The binder covers a surface of β-strands and neighbouring loops on a CENP-V/GFA domain-containing protein from Pseudomonadota. The binder itself is an 83-residue minibinder with three helices. All structures and binding effects described here are predicted by computer and have not been measured.

Target sequence: MHSGSCLCGTVKYQIDAPIESASHCHCSQCRKAHGAALASYGNVRREHFRFTEGEASVSTFNSSPSVSRTFCQRCGSNLQWFSEQPYPKWVSVALGTLDTALPTVEQKHIYTRSKADWYCLNDGLPVDDRH

Starting binder: GRYAGLSLDELVRLANELRPLLEENADDEAVQLLFIGFDAAERAARKIRSGEITSPAGIQRAKDDFAELIEAIVRFREALRRQ

This is the structural model for those sequences.
Amino acid sequence: MHSGSCLCGTVKYQIDAPIESASHCHCSQCRKAHGAALASYGNVRREHFRFTEGEASVSTFNSSPSVSRTFCQRCGSNLQWFSEQPYPKWVSVALGTLDTALPTVEQKHIYTRSKADWYCLNDGLPVDDRH
Amino acid sequence: GRYAGLSLDELVRLANELRPLLEENADDEAVQLLFIGFDAAERAARKIRSGEITSPAGIQRAKDDFAELIEAIVRFREALRRQ
Repeated sequence: MHSGSCLCGTVKYQIDAPIESASHCHCSQCRKAHGAALASYGNVRREHFRFTEGEASVSTFNSSPSVSRTFCQRCGSNLQWFSEQPYPKWVSVALGTLDTALPTVEQKHIYTRSKADWYCLNDGLPVDDRH
Repeated sequence: GRYAGLSLDELVRLANELRPLLEENADDEAVQLLFIGFDAAERAARKIRSGEITSPAGIQRAKDDFAELIEAIVRFREALRRQ
């Protein structure tokens, strides 16, 4: 259904189901991890995600005991964000690495209280204010 | 599983009883996966209530999704207690 790749093309993946939702995360860890105002993720059930090439070049950074962030060790592209505990069912895939079109899906901004002070939201997307 | 035999309405009620725990801990980034799962399960429940999903298999899948979500929230609560 979907495919994606890192910047250098070494790592490639497939997602064998529709992407169920998108999250635009403004938390400080996502901003630091991506070097950007936010990190855009497509949320999928982990059972539908698989690496098709270059999995040996995928590295993991455990930003906390419960959160793992994967990236291509050759070019640095962020790939996945997930947690083995408490909820291993889902994985968030860095949408910037998607090579296929993303049809209309539920999208929202999260953690906007941590938004970068140099970035202005004006896209009209919903903001999830659950705390 | 542990929640076998419960109706969809009972599972929704149990999940909503646990929602405040997620809201109280929204600063924990792992909680966002729990919210993602909660949102997905709620979309399925809305489709069942509207009549868009009527098959017994579809209803059972929605019940299984809620049961799995509830178990994950309980595991999150247990992990907090160990900290």

Every edit is to the binder. Each trial is built on and compared with the working design, the best one so far.

What does R19K do in helix 1? The edit is predicted to be harmless, but no gain, and is not kept. Arginine and lysine both put a positive charge near target R130, so any repulsion presumably remains.

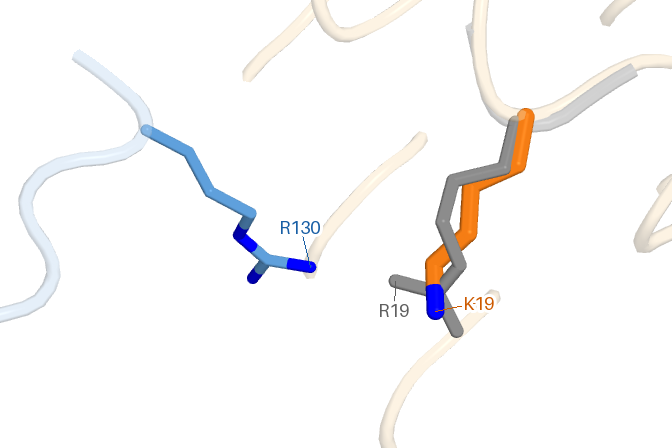
R19K beside target R130, with the old side chain gray, the new one orange and the target blue. The close-ups each come from a single predicted structure, whose polar contacts are dashed; the text goes by what most predictions agree on, which may be fewer bonds.

How does E24R+D28T+F76V fare? It ranks about level, and the working design stays. Position 24 has no steady target contact either way, and loop position 28 only grazes the target. In helix 3, the smaller valine still rests against target P86 as phenylalanine did, though binder L34 loses touch with that proline.

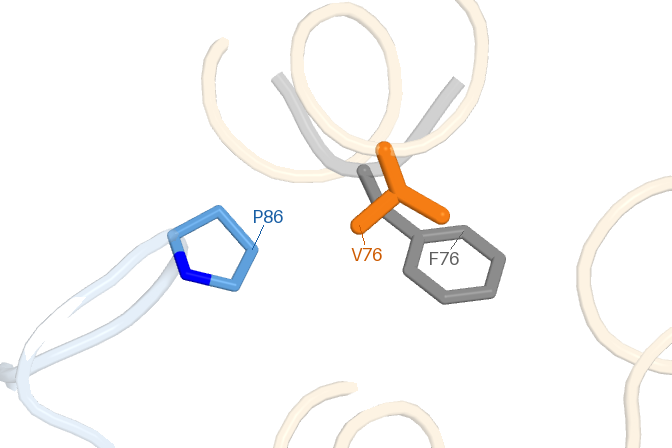
F76V and target P86.

What happens with E24L+G37L? Computed binding goes down, and the pair is dropped. No reliable pose emerges. G37, in helix 2, lies just within reach of target Y87 and W90, so leucine may crowd them, but E24L could also contribute.

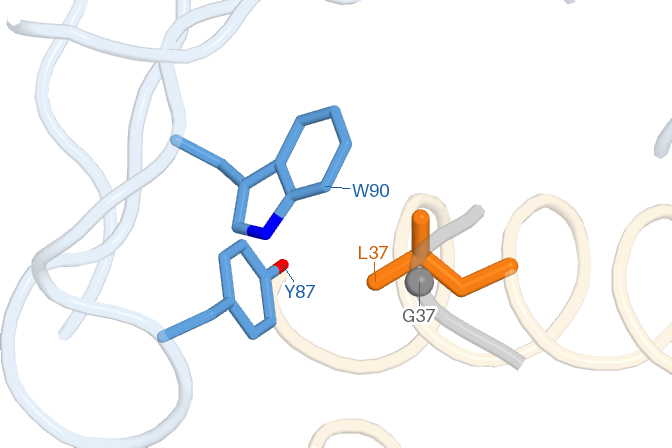
G37L with target Y87 and W90.

How does Q32E+G37A+E68P rank? Far worse, with an uncertain pose, so it is set aside. Binder Q32 had packed against target W81, I110 and Y111, where a charge may be unwelcome, and binder E68 had formed a salt bridge with target K89. Proline cannot make that bridge and tends to disrupt helices, while alanine adds bulk at 37. Any of these could matter.

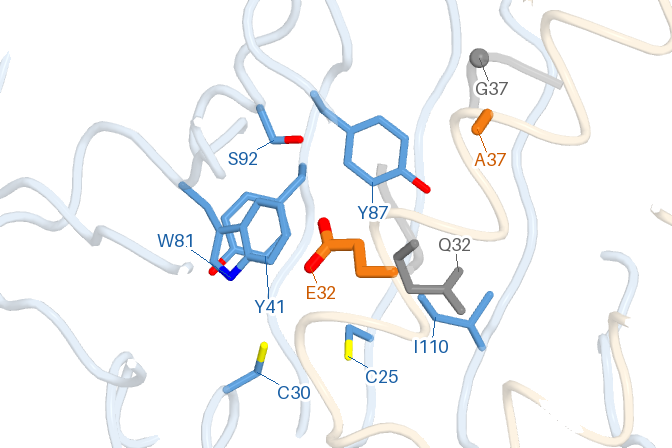
Q32E and G37A, with target residues including W81, Y87, S92 and I110.

What comes of I36W in helix 2? It is predicted to be harmful and is not adopted. Isoleucine packs against target N43 and W90. Tryptophan keeps N43, reaches target W81 and S92 and hydrogen-bonds to target S23, but leaves W90. Binder L33 also loses target F82, and binder D65 its bridge to target K89. Despite some gains nearby, the large ring seems to unsettle the fit.

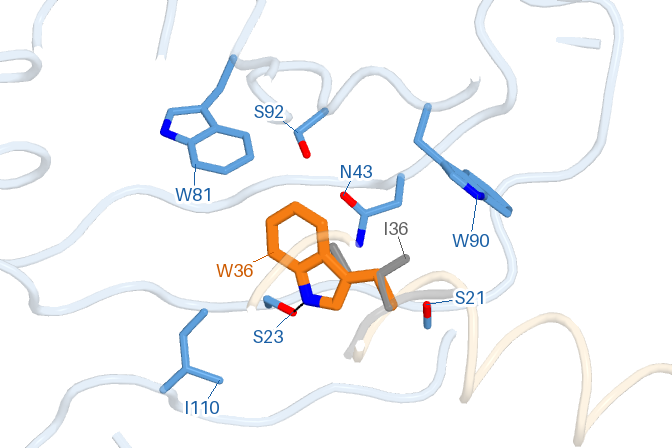
I36W among target residues including S23, N43, W81, W90 and S92.

Where does L22R+L34M lead? Computed binding falls sharply, and neither edit is kept. The pose cannot be trusted. Binder L34 had packed against target P86 and Y87, which flexible methionine may fit less well. L22 has no steady target contact, but a charge there might disturb the packing of helix 1.

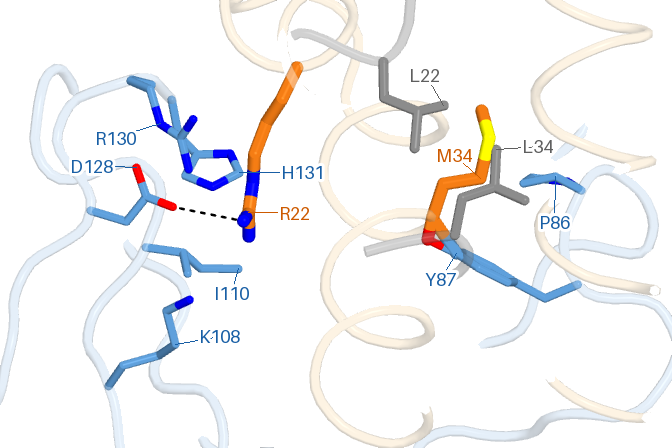
L22R and L34M, with target residues including P86, Y87 and R130.

What is the effect of A26W+E68P? The variant ranks far worse and is discarded. Again, no dependable pose is found. The backbone of binder A26 had hydrogen-bonded to target Y111, and tryptophan may be too large for this loop. Proline at 68 is a suspect once more, though it has not been tried alone.

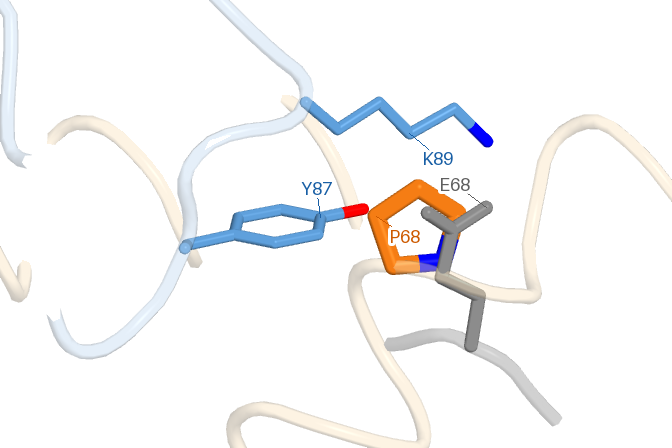
E68P near target Y87 and K89, with the variant laid onto the earlier design's pose.

What does D28E do in the same loop? It is predicted to be neutral, so the starting binder remains the working design. The longer side chain packs against target Y111, which aspartate only brushed, and binder E29 gains a hydrogen bond to target S64. Extra contacts need not raise predicted affinity.

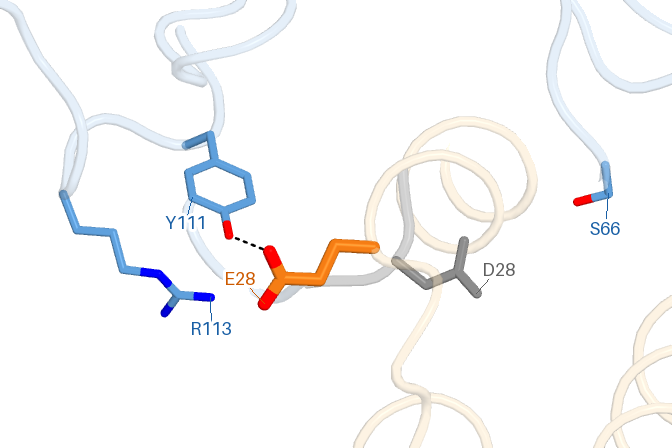
D28E with target S66, Y111 and R113.

How does L22K+E23K turn out? It is predicted to be very harmful and goes no further. Neither helix 1 residue had a steady target contact, and the variant has no reliable pose, so contacts cannot explain the result. Both variants with a positive charge at 22 do badly, hinting that this leucine supports the binder's fold.

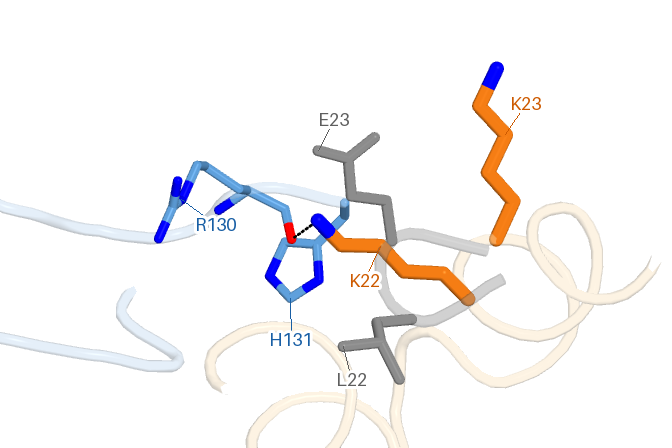
L22K and E23K with target R130 and H131.

What follows from Q32H+L33N in helix 2? Computed binding goes up, and this becomes the working design. Histidine keeps glutamine's packing on target W81 but gives up I110 and Y111. Leucine had lain against target W81, F82, S83 and W90; asparagine instead packs on target Y87 and hydrogen-bonds to the backbone of Y87 and W90. Those bonds may offset the lost hydrophobic contact, but neither edit can be credited alone.

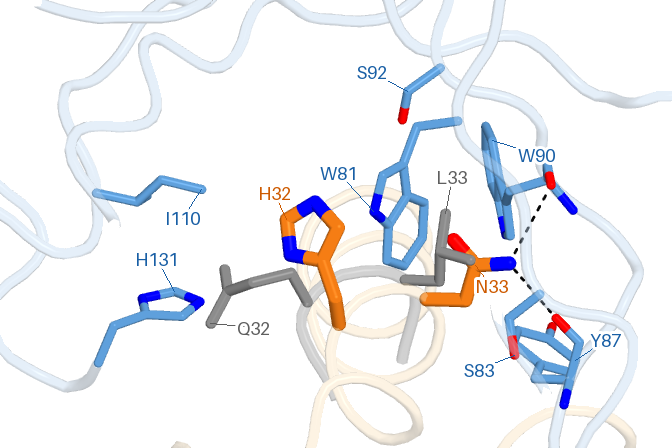
Q32H and L33N, with target residues including W81, S83, Y87 and W90.

How does D39L+E68V compare? It ranks far worse and is left behind. Binder D39, in helix 2, had a salt bridge to target K108, and binder E68 one to target K89. The hydrophobic replacements merely skim the target. Losing both charge pairs is a plausible cause, though their shares are unknown.

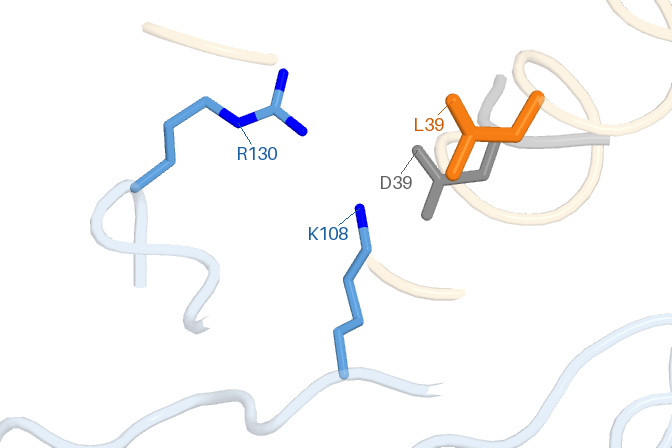
D39L with target K108 and R130.

What about R19V+R46E+R75E? Computed binding hardly moves, and the working design stands. Binder R19 had been near the like charge of target R130, R46 had bridged to target E106, and R75 had hydrogen-bonded to the backbone of target P86. No replacement holds a steady contact. Either these interactions matter little, or relieved repulsion balances the losses.

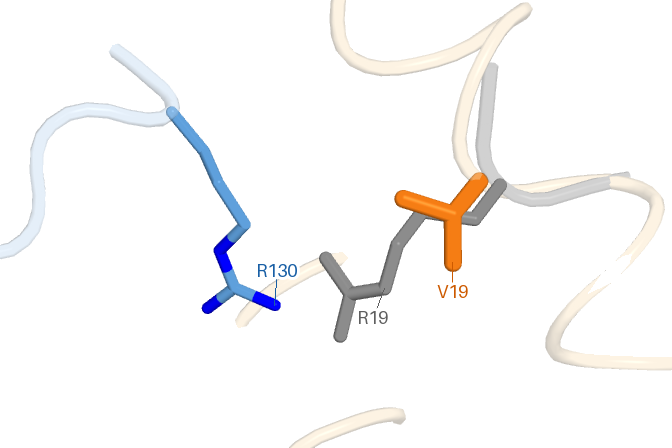
R19V and target R130.

What does L21V+N33W+R61E bring? The set is predicted to be helpful and is carried forward. Positions 21 and 61 have no steady target contact before or after. At 33, tryptophan trades asparagine's backbone bonds for packing against target V67, W81, F82, S83 and W90, plus a hydrogen bond to target S92. A broad ring with a hydrogen-bond donor suits this aromatic, partly polar patch, making it the likeliest contributor, though it is not tested alone.

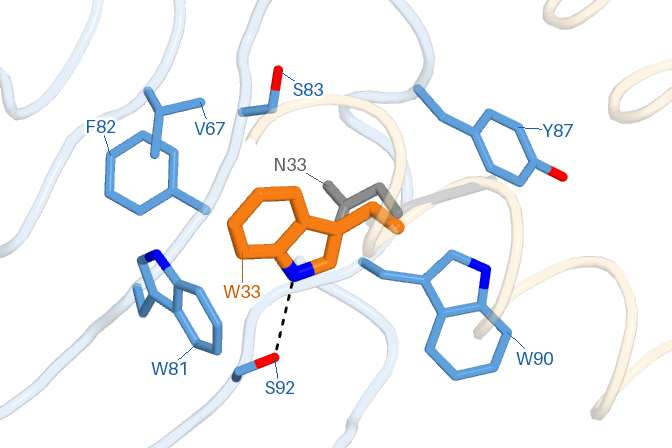
N33W among target V67, W81, F82, S83, Y87, W90 and S92.

What happens with E23R in helix 1? It ranks better and joins the working design. Glutamate had by now formed a salt bridge with target R130, whereas arginine only grazes R130 and H131. Meanwhile, binder A26 gains packing on target R130, D27 a hydrogen bond to target H131, and E29 packing on target S64. The benefit may be indirect, with the loop settling better once the bridge is gone.

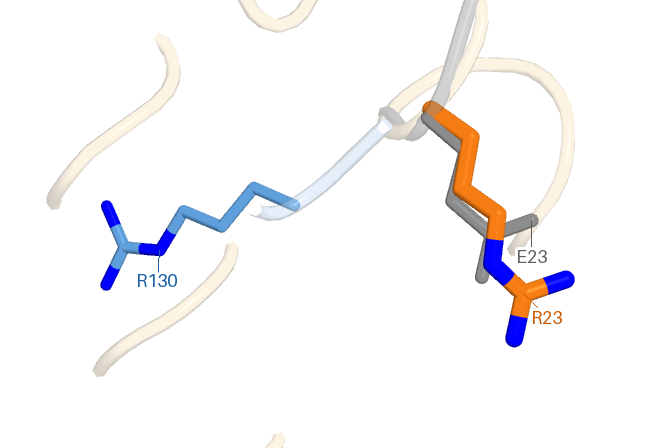
E23R and target R130.

How does L34A+R43K do in helix 2? Computed binding goes down, so the edits are not retained. Alanine still touches target Y87 but loses leucine's contact with P86. Lysine preserves arginine's salt bridges to target E20 and E106 and its bond to the E20 backbone, but not its packing on E106. Binder E29 also loses its bridge to target R69. Despite new contacts elsewhere, the smaller side chains may fit less snugly.

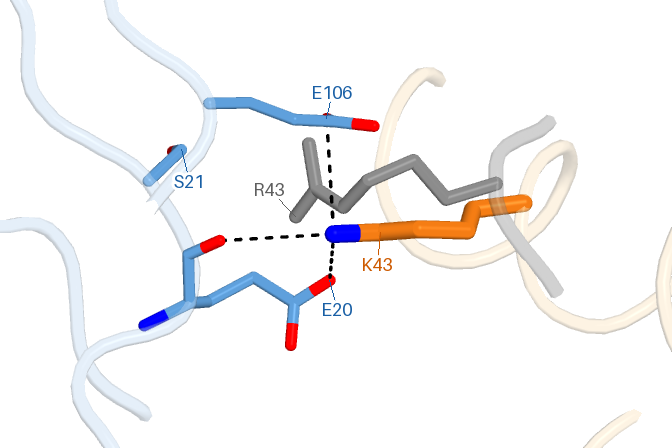
R43K with target E20, S21 and E106.

What results from A26G+L34P? The pair is predicted to be strongly harmful and is dropped. The binder shifts on the target. Glycine loses alanine's hold on target Y111, R130 and H131, while position 34 leaves target P86 and Y87 for H131. A floppier loop, a proline distorting helix 2, or both could be responsible.

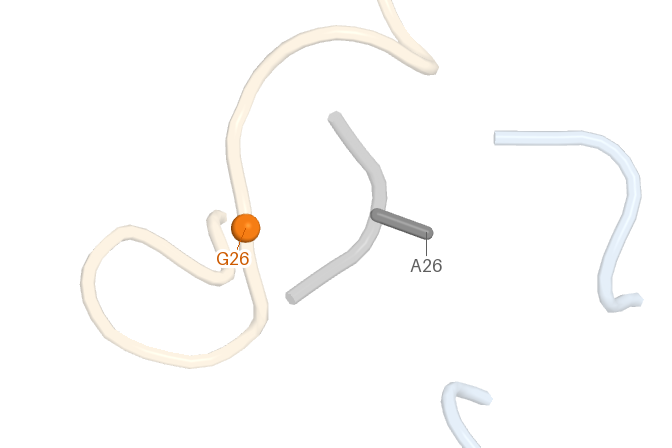
A26G, with the old binder laid onto the new pose and no target residue close enough to draw.

The best design overall carries L21V+E23R+Q32H+L33W+R61E. It ranks far better than the start, and its interface is predicted with confidence.

Final binder: GRYAGLSLDELVRLANELRPVLRENADDEAVHWLFIGFDAAERAARKIRSGEITSPAGIQEAKDDFAELIEAIVRFREALRRQ

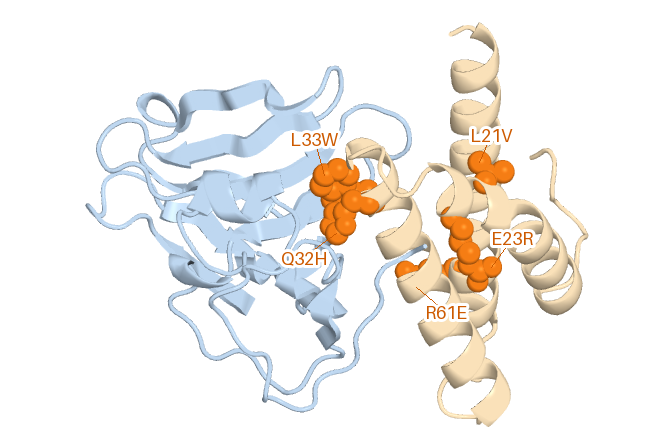
The final complex, with the target pale blue, the binder pale orange and side chains that differ from the start as orange spheres.

The predictions favor a binder whose helix 2 covers the target's aromatic patch. The best arrangement has histidine at 32 against target W81, tryptophan at 33 between target W81 and W90, leucine at 34 on target P86 and Y87, and a moderately sized hydrophobic residue, isoleucine, at 36.

Around this core, they favor matching charges: binder E29 with target R69, D39 with target K108, R43 with target E20 and E106, D65 with target R45 and K89, and E68 with target K89. In the loop, binder A26 and D27 meet the target's Y111, R130 and H131, and arginine at nearby 23 is preferred to glutamate. Positions 19, 28, 46, 75 and 76 appear more forgiving.

The clearest thing to avoid is tryptophan at 36. On the weaker evidence of combined edits, the predictions also disfavor proline at 34 or 68, added bulk at 37, a positive charge at 22, tryptophan or glycine at 26, and hydrophobic replacements for the acids at 39 and 68.